Some protein surfaces offer a binder one kind of chemistry; this one offers two, side by side. The target is a BFN domain-containing protein from Nitrospirota, and the chosen site joins a greasy β-strand surface to a helix that carries a tryptophan and a methionine. Around and between these oily patches sit acids, arginines and polar groups. A binder must bury enough hydrophobic surface to hold on, yet still give the charged and polar groups suitable partners.

Target sequence: MWVQMYVNTILFDSRNSSYIVVLRDESGKKILPIWIGAAEGNSIALAMSNVKPARPLTHDLITGIFDRLEVEVSRVVVSDLIESTFYASLYLLHNNKEFHIDSRPSDAIAVAIRTGAPIFVEEEVLAKQDSSTIDSWMKNLGEGGSSGGGGPEYNA

The starting binder was a 73-residue minibinder made of three helices. Helices 2 and 3 faced the target, while helix 1 lay behind them.

Starting binder sequence: QSEREREEIRRLIEEFIRFLREEFRRYGVDNPESERLLERFESIIEENAKSVEQVRDIQEIFYYILMQILRHQ

Co-folded model of the target and the binder:
Amino acid sequence: MWVQMYVNTILFDSRNSSYIVVLRDESGKKILPIWIGAAEGNSIALAMSNVKPARPLTHDLITGIFDRLEVEVSRVVVSDLIESTFYASLYLLHNNKEFHIDSRPSDAIAVAIRTGAPIFVEEEVLAKQDSSTIDSWMKNLGEGGSSGGGGPEYNA
Amino acid sequence: QSEREREEIRRLIEEFIRFLREEFRRYGVDNPESERLLERFESIIEENAKSVEQVRDIQEIFYYILMQILRHQ
Repeated sequence: MWVQMYVNTILFDSRNSSYIVVLRDESGKKILPIWIGAAEGNSIALAMSNVKPARPLTHDLITGIFDRLEVEVSRVVVSDLIESTFYASLYLLHNNKEFHIDSRPSDAIAVAIRTGAPIFVEEEVLAKQDSSTIDSWMKNLGEGGSSGGGGPEYNA
Repeated sequence: QSEREREEIRRLIEEFIRFLREEFRRYGVDNPESERLLERFESIIEENAKSVEQVRDIQEIFYYILMQILRHQ
């Protein structure tokens, strides 16, 4: 079963050179923080602020291709959490046929914001916030002392 | 925004970090790792909050994370 969520905020973690995208449901009681990479996080942050960069980002190119080919993004789903890695699906409609594509949550969310598609999370993902999820949070928050390293790739 | 709002933000962050430190102490996990986590929370809030409303939103998120951590102790 799916819970509809929205991007509540996106936080920059300069120590890891990464971002935390925070999903929240309408009630505000269900929260899902996801650590994502710098490029994808910047893309989400710019889209949320309605800032148009001088050059199209990768996600602008992707949505431009969808628009040119008359492909609709119907929804995105954060579908699983396996060994501290989040998985997502990007659902597409073209010529009355539905397709889905495996995606990193960061890319799926970046596309959803740009297209206005609703974001869902599987209830099982929210229920799996357990010791492995906590270990991932502790690692990302505790390890942020390396200035030269990229953030962990939890979405890839 | 104004210098007054920036000072209010700093005050709210400092109060929140003191509150979280007391929570760690009460749960018996006051150690170098928990202090590092608090420093990380403080740094992230300072870096991202541009208004009192944003401070409150971020505090709620980090309190949620803290409670998840403490429940798994």

In the starting model, the binder's Ile44, Ile58 and Phe62 met the target's Leu11, and its Ile65 and Gln68 reached the target's Trp137. Polar contacts ran along the edges: the binder's Glu60 paired with the target's Arg24, and its Arg40 with the target's Asp13. Everything here is computed, not measured: the complexes are predicted structures, and each change was judged by how well its predicted interface scored. Each swap was made on the current lead, the best design so far, and was kept only if it was predicted to improve on it.

The first step was E47N, on helix 2. The binder's Glu47 touched the target's Ser14 and hydrogen-bonded to both its side chain and its backbone. Introduced into the binder, E47N gave a predicted affinity that was compromised, so Glu47 stayed. Asn47 kept only the hydrogen bond to the Ser14 side chain. Asparagine is shorter than glutamate, which probably left it unable to maintain the full set of contacts.

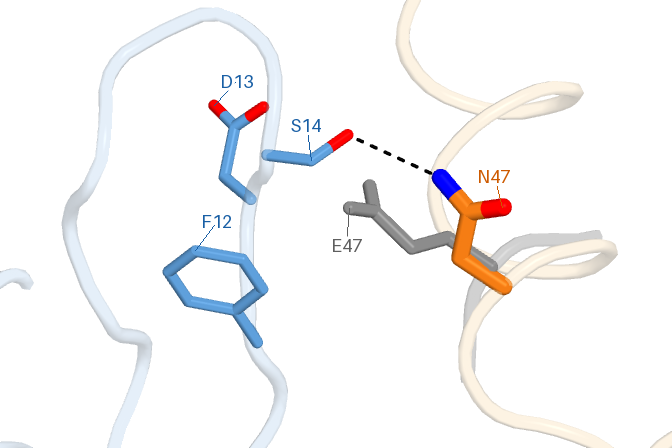
E47N on the binder, with the old side chain in gray, the new one in orange and the target's Phe12, Asp13 and Ser14 in blue. In every panel, a dashed line is a polar contact in that particular model; only those that persist from model to model count as bonds in the text.

Next came D57N, at the start of the binder's helix 3. Asp57 had no steady contact with the target, although Asn8 and Arg24 were nearby. D57N rendered the binder more potent at binding the target, by prediction, and became part of the current lead. The new Asn57 hydrogen-bonded to both Asn8 and Arg24. A neutral amide can both give and accept hydrogen bonds, which likely suits this mixed polar pair better than a carboxylate does.

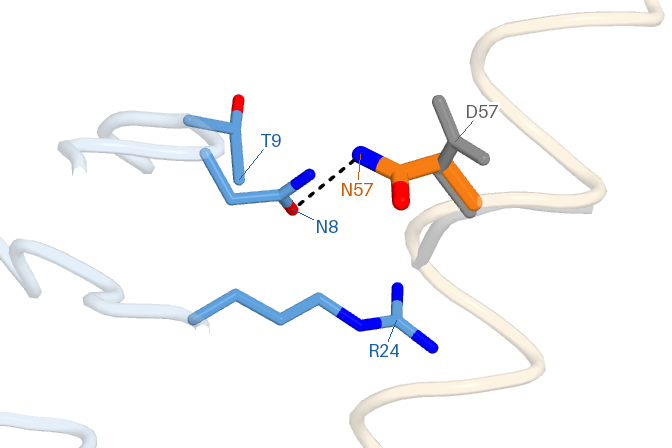
D57N on the binder, beside the target's Asn8, Thr9 and Arg24.

The following step, I44L, exchanged one greasy side chain for another of the same size. On helix 2, the binder's Ile44 rested against the target's Leu11 and Asp13. With the current lead as the baseline, I44L lowered the predicted affinity for the target, and Ile44 was retained. Leu44 still met Asp13 but traded Leu11 for Leu141, and the binder's His72 lost its contact with Asp130. The two side chains differ only in where they branch, so shape, not greasiness, is the likely issue.

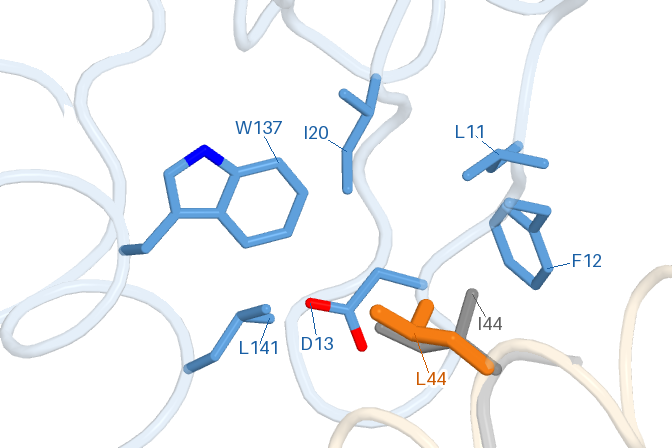
I44L on the binder, with the target's Leu11, Phe12, Asp13, Ile20, Trp137 and Leu141.

Y64F then removed a single hydroxyl from helix 3. In the current lead, the binder's Tyr64 lay against the target's Ile31. The Y64F binder was predicted to bind about as strongly as the current lead, which was left unchanged. Phe64 made the same contact with Ile31. The aromatic ring seems to do the work here, as the hydroxyl had no steady partner in the lead.

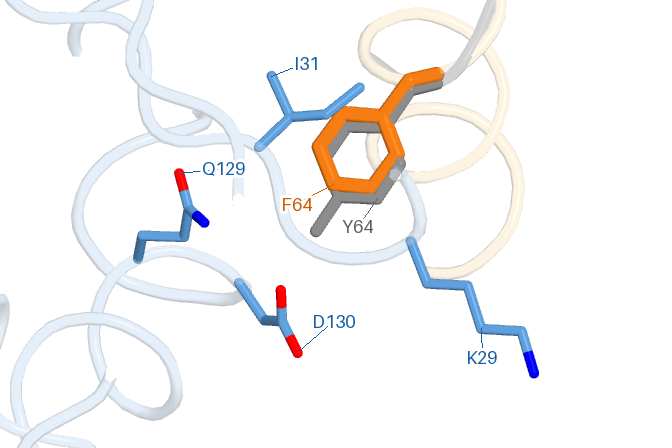
Y64F on the binder, with the target's Lys29, Ile31, Gln129 and Asp130.

Two swaps came together in the next step: E39D on helix 2 and N57E on helix 3. Glu39 had no steady contact with the target, while Asn57 held its hydrogen bonds to Asn8 and Arg24. For E39D with N57E, predicted binding deteriorated versus the current lead, and neither swap was kept. Asp39 gained a salt bridge with the target's Arg15, and the binder's Arg40 gained a hydrogen bond to the backbone of Asn140, but Glu57 kept only its bond to Asn8. The lost contact with Arg24 may have outweighed those gains, though the pair cannot be separated.

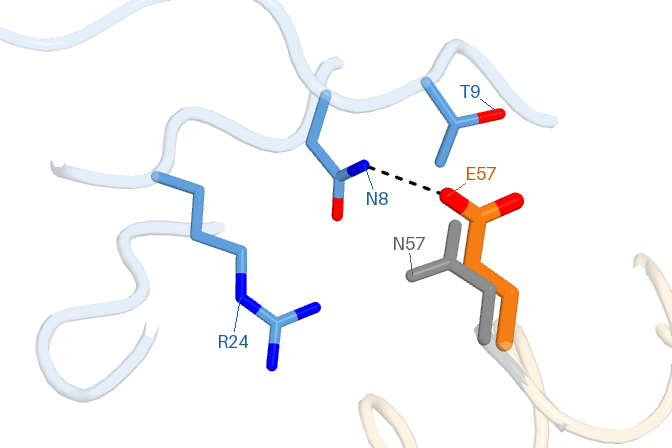
N57E on the binder, with the target's Asn8, Thr9 and Arg24.

Another pair followed, both on helix 3: Y64F again, now with Q68M. Tyr64 still sat on the target's Ile31, while Gln68 only brushed Asp130 and Ile134. Introduced together into the binder, Y64F and Q68M gave a predicted affinity that was improved, and both were carried forward. Phe64 again held Ile31, and Met68 now lay across Gln129, Asp130, Thr133 and Ile134. Since Y64F alone had changed little, Q68M is the likelier source of the gain, although it was not tried alone. A long, flexible, nonpolar side chain plausibly covers this stretch of the target's helix better than an amide.

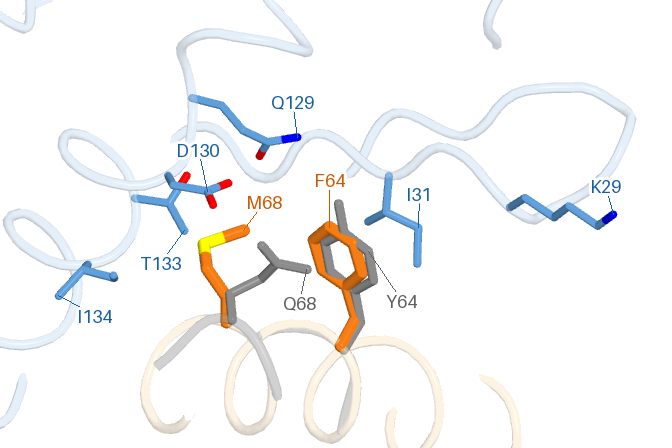
Y64F and Q68M on the binder, with the target's Lys29, Ile31, Gln129, Asp130, Thr133 and Ile134.

E60Q tested a charge while almost preserving size. The binder's Glu60, on helix 3, formed a salt bridge with the target's Arg24. E60Q rendered the binder less potent at binding the target, by prediction, and Glu60 stayed. Gln60 still hydrogen-bonded to Arg24, but without a negative charge it could not form the salt bridge. That loss of charge pairing probably explains the drop.

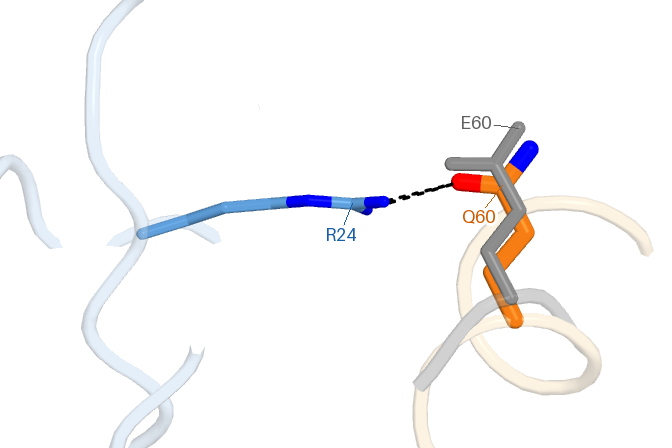
E60Q on the binder, facing the target's Arg24.

Attention then moved to the binder's Phe62, in the middle of helix 3, where it touched both Leu11 and Trp137 of the target. The swap was F62V. With the current lead as the baseline, F62V greatly lowered the predicted affinity for the target, and Phe62 was kept. Val62 made no steady contact with the target at all. Valine is greasy too, but it is much smaller and has no aromatic ring, so it likely could not fill the space.

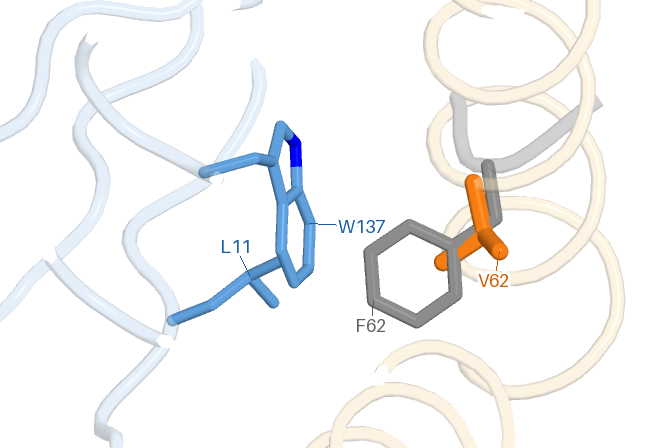
F62V on the binder, with the target's Leu11 and Trp137.

F62Y, at the same position, kept the ring and added a hydroxyl. The starting point was the same: Phe62 against Leu11 and Trp137. The F62Y binder was predicted to bind far more weakly than the current lead, so Phe62 remained. Tyr62 still met Trp137 but lost Leu11. The added polar group was probably unwelcome in such greasy surroundings.

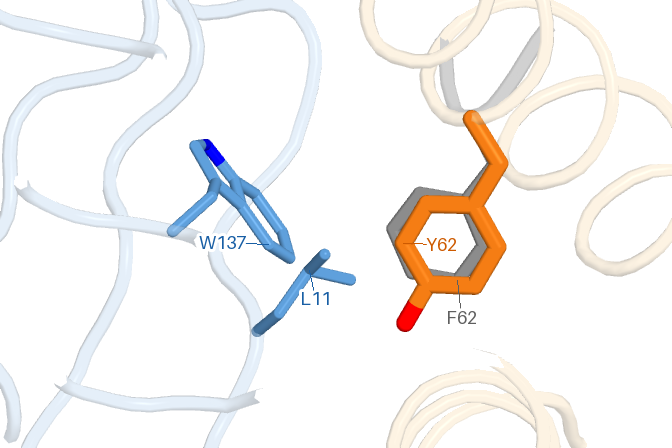
F62Y on the binder, with the target's Leu11 and Trp137.

R40M replaced a charged residue on helix 2. The binder's Arg40 had several contacts: a salt bridge with the target's Asp13, a hydrogen bond to the backbone of Asn140, and packing against Arg15 and Leu141. It also sat close to the like charge of Arg15. For R40M, predicted binding improved over the current lead, and the swap was carried forward. Met40 gave up the salt bridge but lay against Trp35, Trp137, Asn140 and Leu141, while the binder's Arg36 also reached Leu141. Burying nonpolar surface against two tryptophans probably more than repaid the lost charge pair.

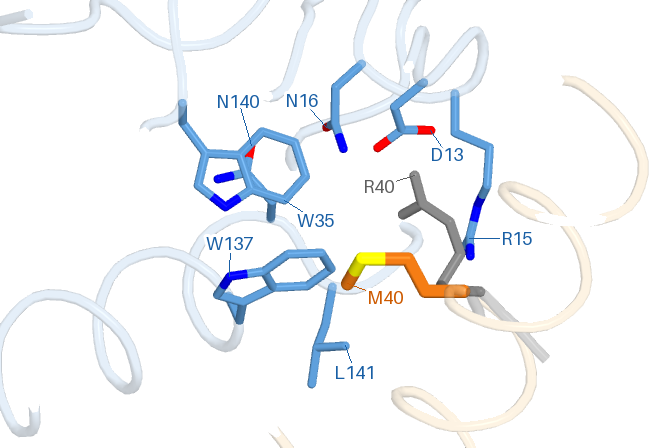
R40M on the binder, with the target's Asp13, Arg15, Asn16, Trp35, Trp137, Asn140 and Leu141.

The next step joined L37M and N48Q, both on helix 2. The binder's Leu37 touched the target's Leu141, and its Asn48 touched Leu11 and Phe12 while hydrogen-bonding to the backbone of Phe12. Introduced into the binder, the pair gave a predicted affinity that was severely compromised, and both swaps were dropped. Curiously, Met37 and Gln48 kept all of those contacts. Losses appeared nearby instead: Glu33 left Met138, Arg36 left Leu141 and Met40 left Trp35. The contacts do not fully account for so large a drop, nor do they show which swap was responsible.

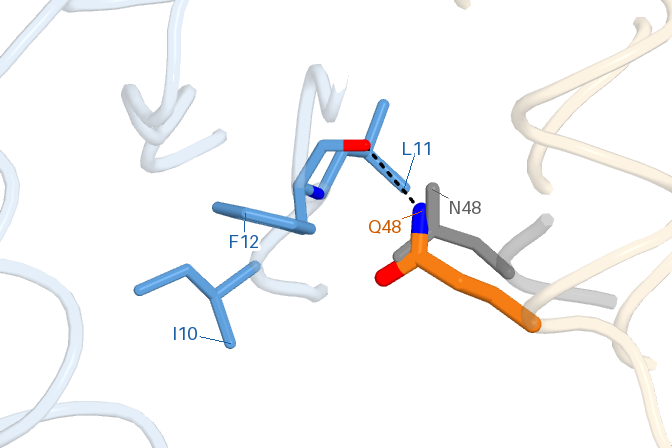
N48Q on the binder, with the target's Ile10, Leu11 and Phe12.

E33K reversed a charge at the edge of the interface. Near the start of helix 2, the binder's Glu33 lay against the target's Met138. E33K rendered the binder neither more nor less potent at binding the target, by prediction, and the lead kept Glu33. Lys33 still touched Met138, though Arg36 lost Leu141. Both side chains have a nonpolar stem, which may be all that Met138 requires.

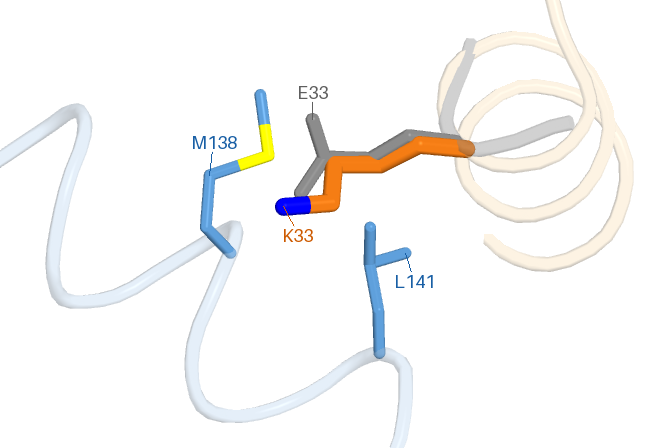
E33K on the binder, with the target's Met138 and Leu141.

R4E and M68L were then tried together. Arg4, on helix 1, had no steady contact with the target; Met68 covered Gln129, Asp130, Thr133 and Ile134. With the current lead as the baseline, the pair kept predicted affinity about level, and the lead did not change. Glu4 also stayed clear of the target, and Leu68 held everything but Gln129. Leucine is similarly greasy, so it could plausibly stand in for methionine.

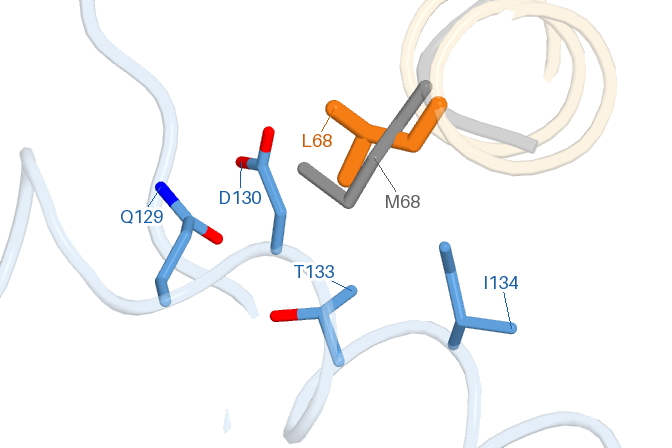
M68L, from the pair with R4E, with the target's Gln129, Asp130, Thr133 and Ile134.

M68L was also evaluated alone, starting from the same four contacts. This binder was predicted to bind about as strongly as the current lead, and Met68 stayed. Leu68 again touched Asp130, Thr133 and Ile134 but not Gln129. That contact appears to matter little, given how alike the two side chains are in polarity.

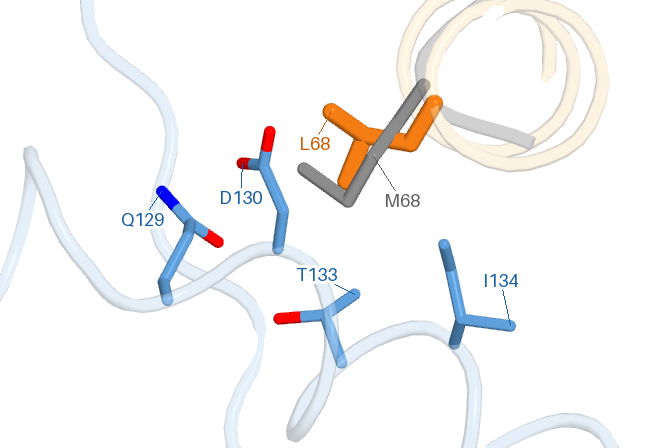
M68L alone on the binder, with the target's Gln129, Asp130, Thr133 and Ile134.

L37M returned in the next step, this time with I65H on helix 3. Leu37 touched the target's Leu141, and Ile65 lay against its Trp137. For L37M with I65H, predicted binding deteriorated sharply versus the current lead, and both swaps were rejected. The model could not place this binder reliably, so there are no new contacts to interpret. Histidine is more polar than isoleucine and may fit poorly beside Trp137, but L37M could have contributed too.

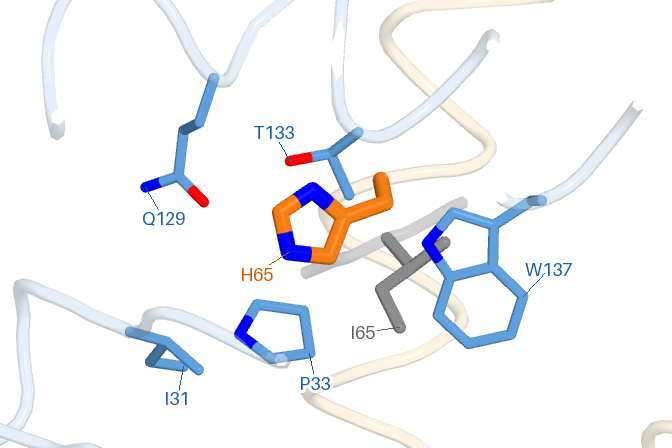
I65H on the binder, with the target's Ile31, Pro33, Gln129, Thr133 and Trp137.

L37E put a charge at position 37. The residue it replaced, Leu37, touched the target's Leu141. Introduced into the binder, L37E gave a predicted affinity that was severely compromised, so Leu37 was kept. Glu37 still reached Leu141, but its neighbors suffered: Glu33 lost Met138, Met40 lost Trp35 and Phe62 lost Trp137. A negative charge in a greasy seam is the probable cause.

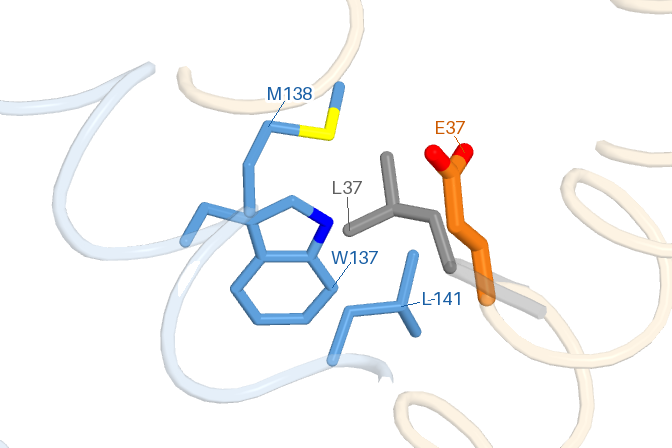
L37E on the binder, with the target's Trp137, Met138 and Leu141.

N48F placed a large aromatic ring on helix 2. The binder's Asn48 touched the target's Leu11 and Phe12 and hydrogen-bonded to the backbone of Phe12. N48F rendered the binder far less potent at binding the target, by prediction, and Asn48 remained. Here too the model gave no trustworthy placement, so the new contacts are unknown. Phenylalanine is bulkier and its side chain cannot form that hydrogen bond; either difference could be to blame.

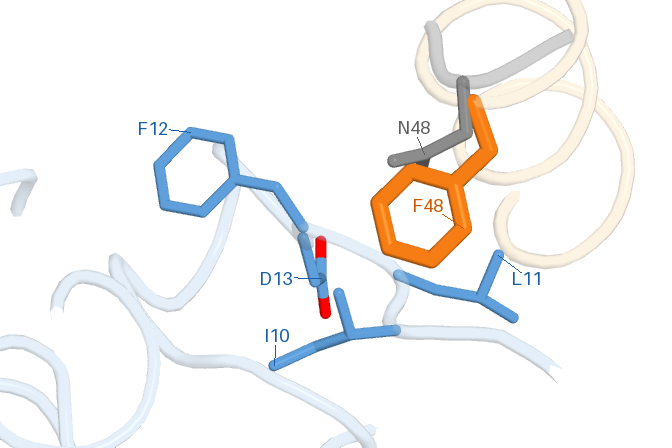
N48F on the binder, laid onto the earlier design's pose, with the target's Ile10, Leu11, Phe12 and Asp13.

The best design overall was therefore the lead established by R40M. It carried four changes from the start, D57N, Y64F, Q68M and R40M, and was predicted to bind far more strongly than the starting binder.

Final binder sequence: QSEREREEIRRLIEEFIRFLREEFRRYGVDNPESERLLEMFESIIEENAKSVEQVRNIQEIFYFILMMILRHQ

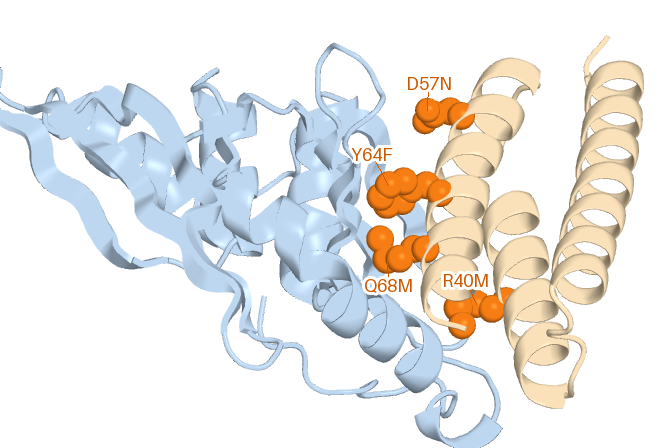
The whole final complex, with the target in pale blue, the binder in pale orange and the side chains that differ from the start as orange spheres.

What does this target want from a binder? The predictions favor a greasy core with selective polar contacts around it. At the center, position 62 needs phenylalanine: valine was too small, and tyrosine too polar, to hold both Leu11 and Trp137. Position 44 favors isoleucine over leucine. Position 37 favors leucine and tolerates a negative charge badly; methionine there appeared only in pairs that did poorly, so its own effect is unresolved. Isoleucine at 65 looks worth keeping, though histidine was tested only alongside another swap.

Along the target's helix, position 68 suits a long nonpolar side chain, with methionine and leucine about equal. At position 40, methionine was predicted to do better than arginine, even at the cost of a salt bridge. Position 64 needs an aromatic ring more than a hydroxyl, at least between the two residues tried.

The polar positions are more particular. Position 60 favors glutamate, whose charge pairs with Arg24, and position 47 favors glutamate over the shorter asparagine beside Ser14. Position 57 favors asparagine over aspartate, and probably over glutamate, which was tested only in a pair. Position 48 favors asparagine over phenylalanine, while glutamine remains an open question.

The things to avoid, then, are charge or extra polarity in the greasy core, undersized side chains opposite Leu11 and Trp137, and bulk that replaces a useful hydrogen bond. A salt bridge is not always worth keeping, either: the one to Arg24 was predicted to earn its place, while the one to Asp13 was worth giving up for better contact with the tryptophans.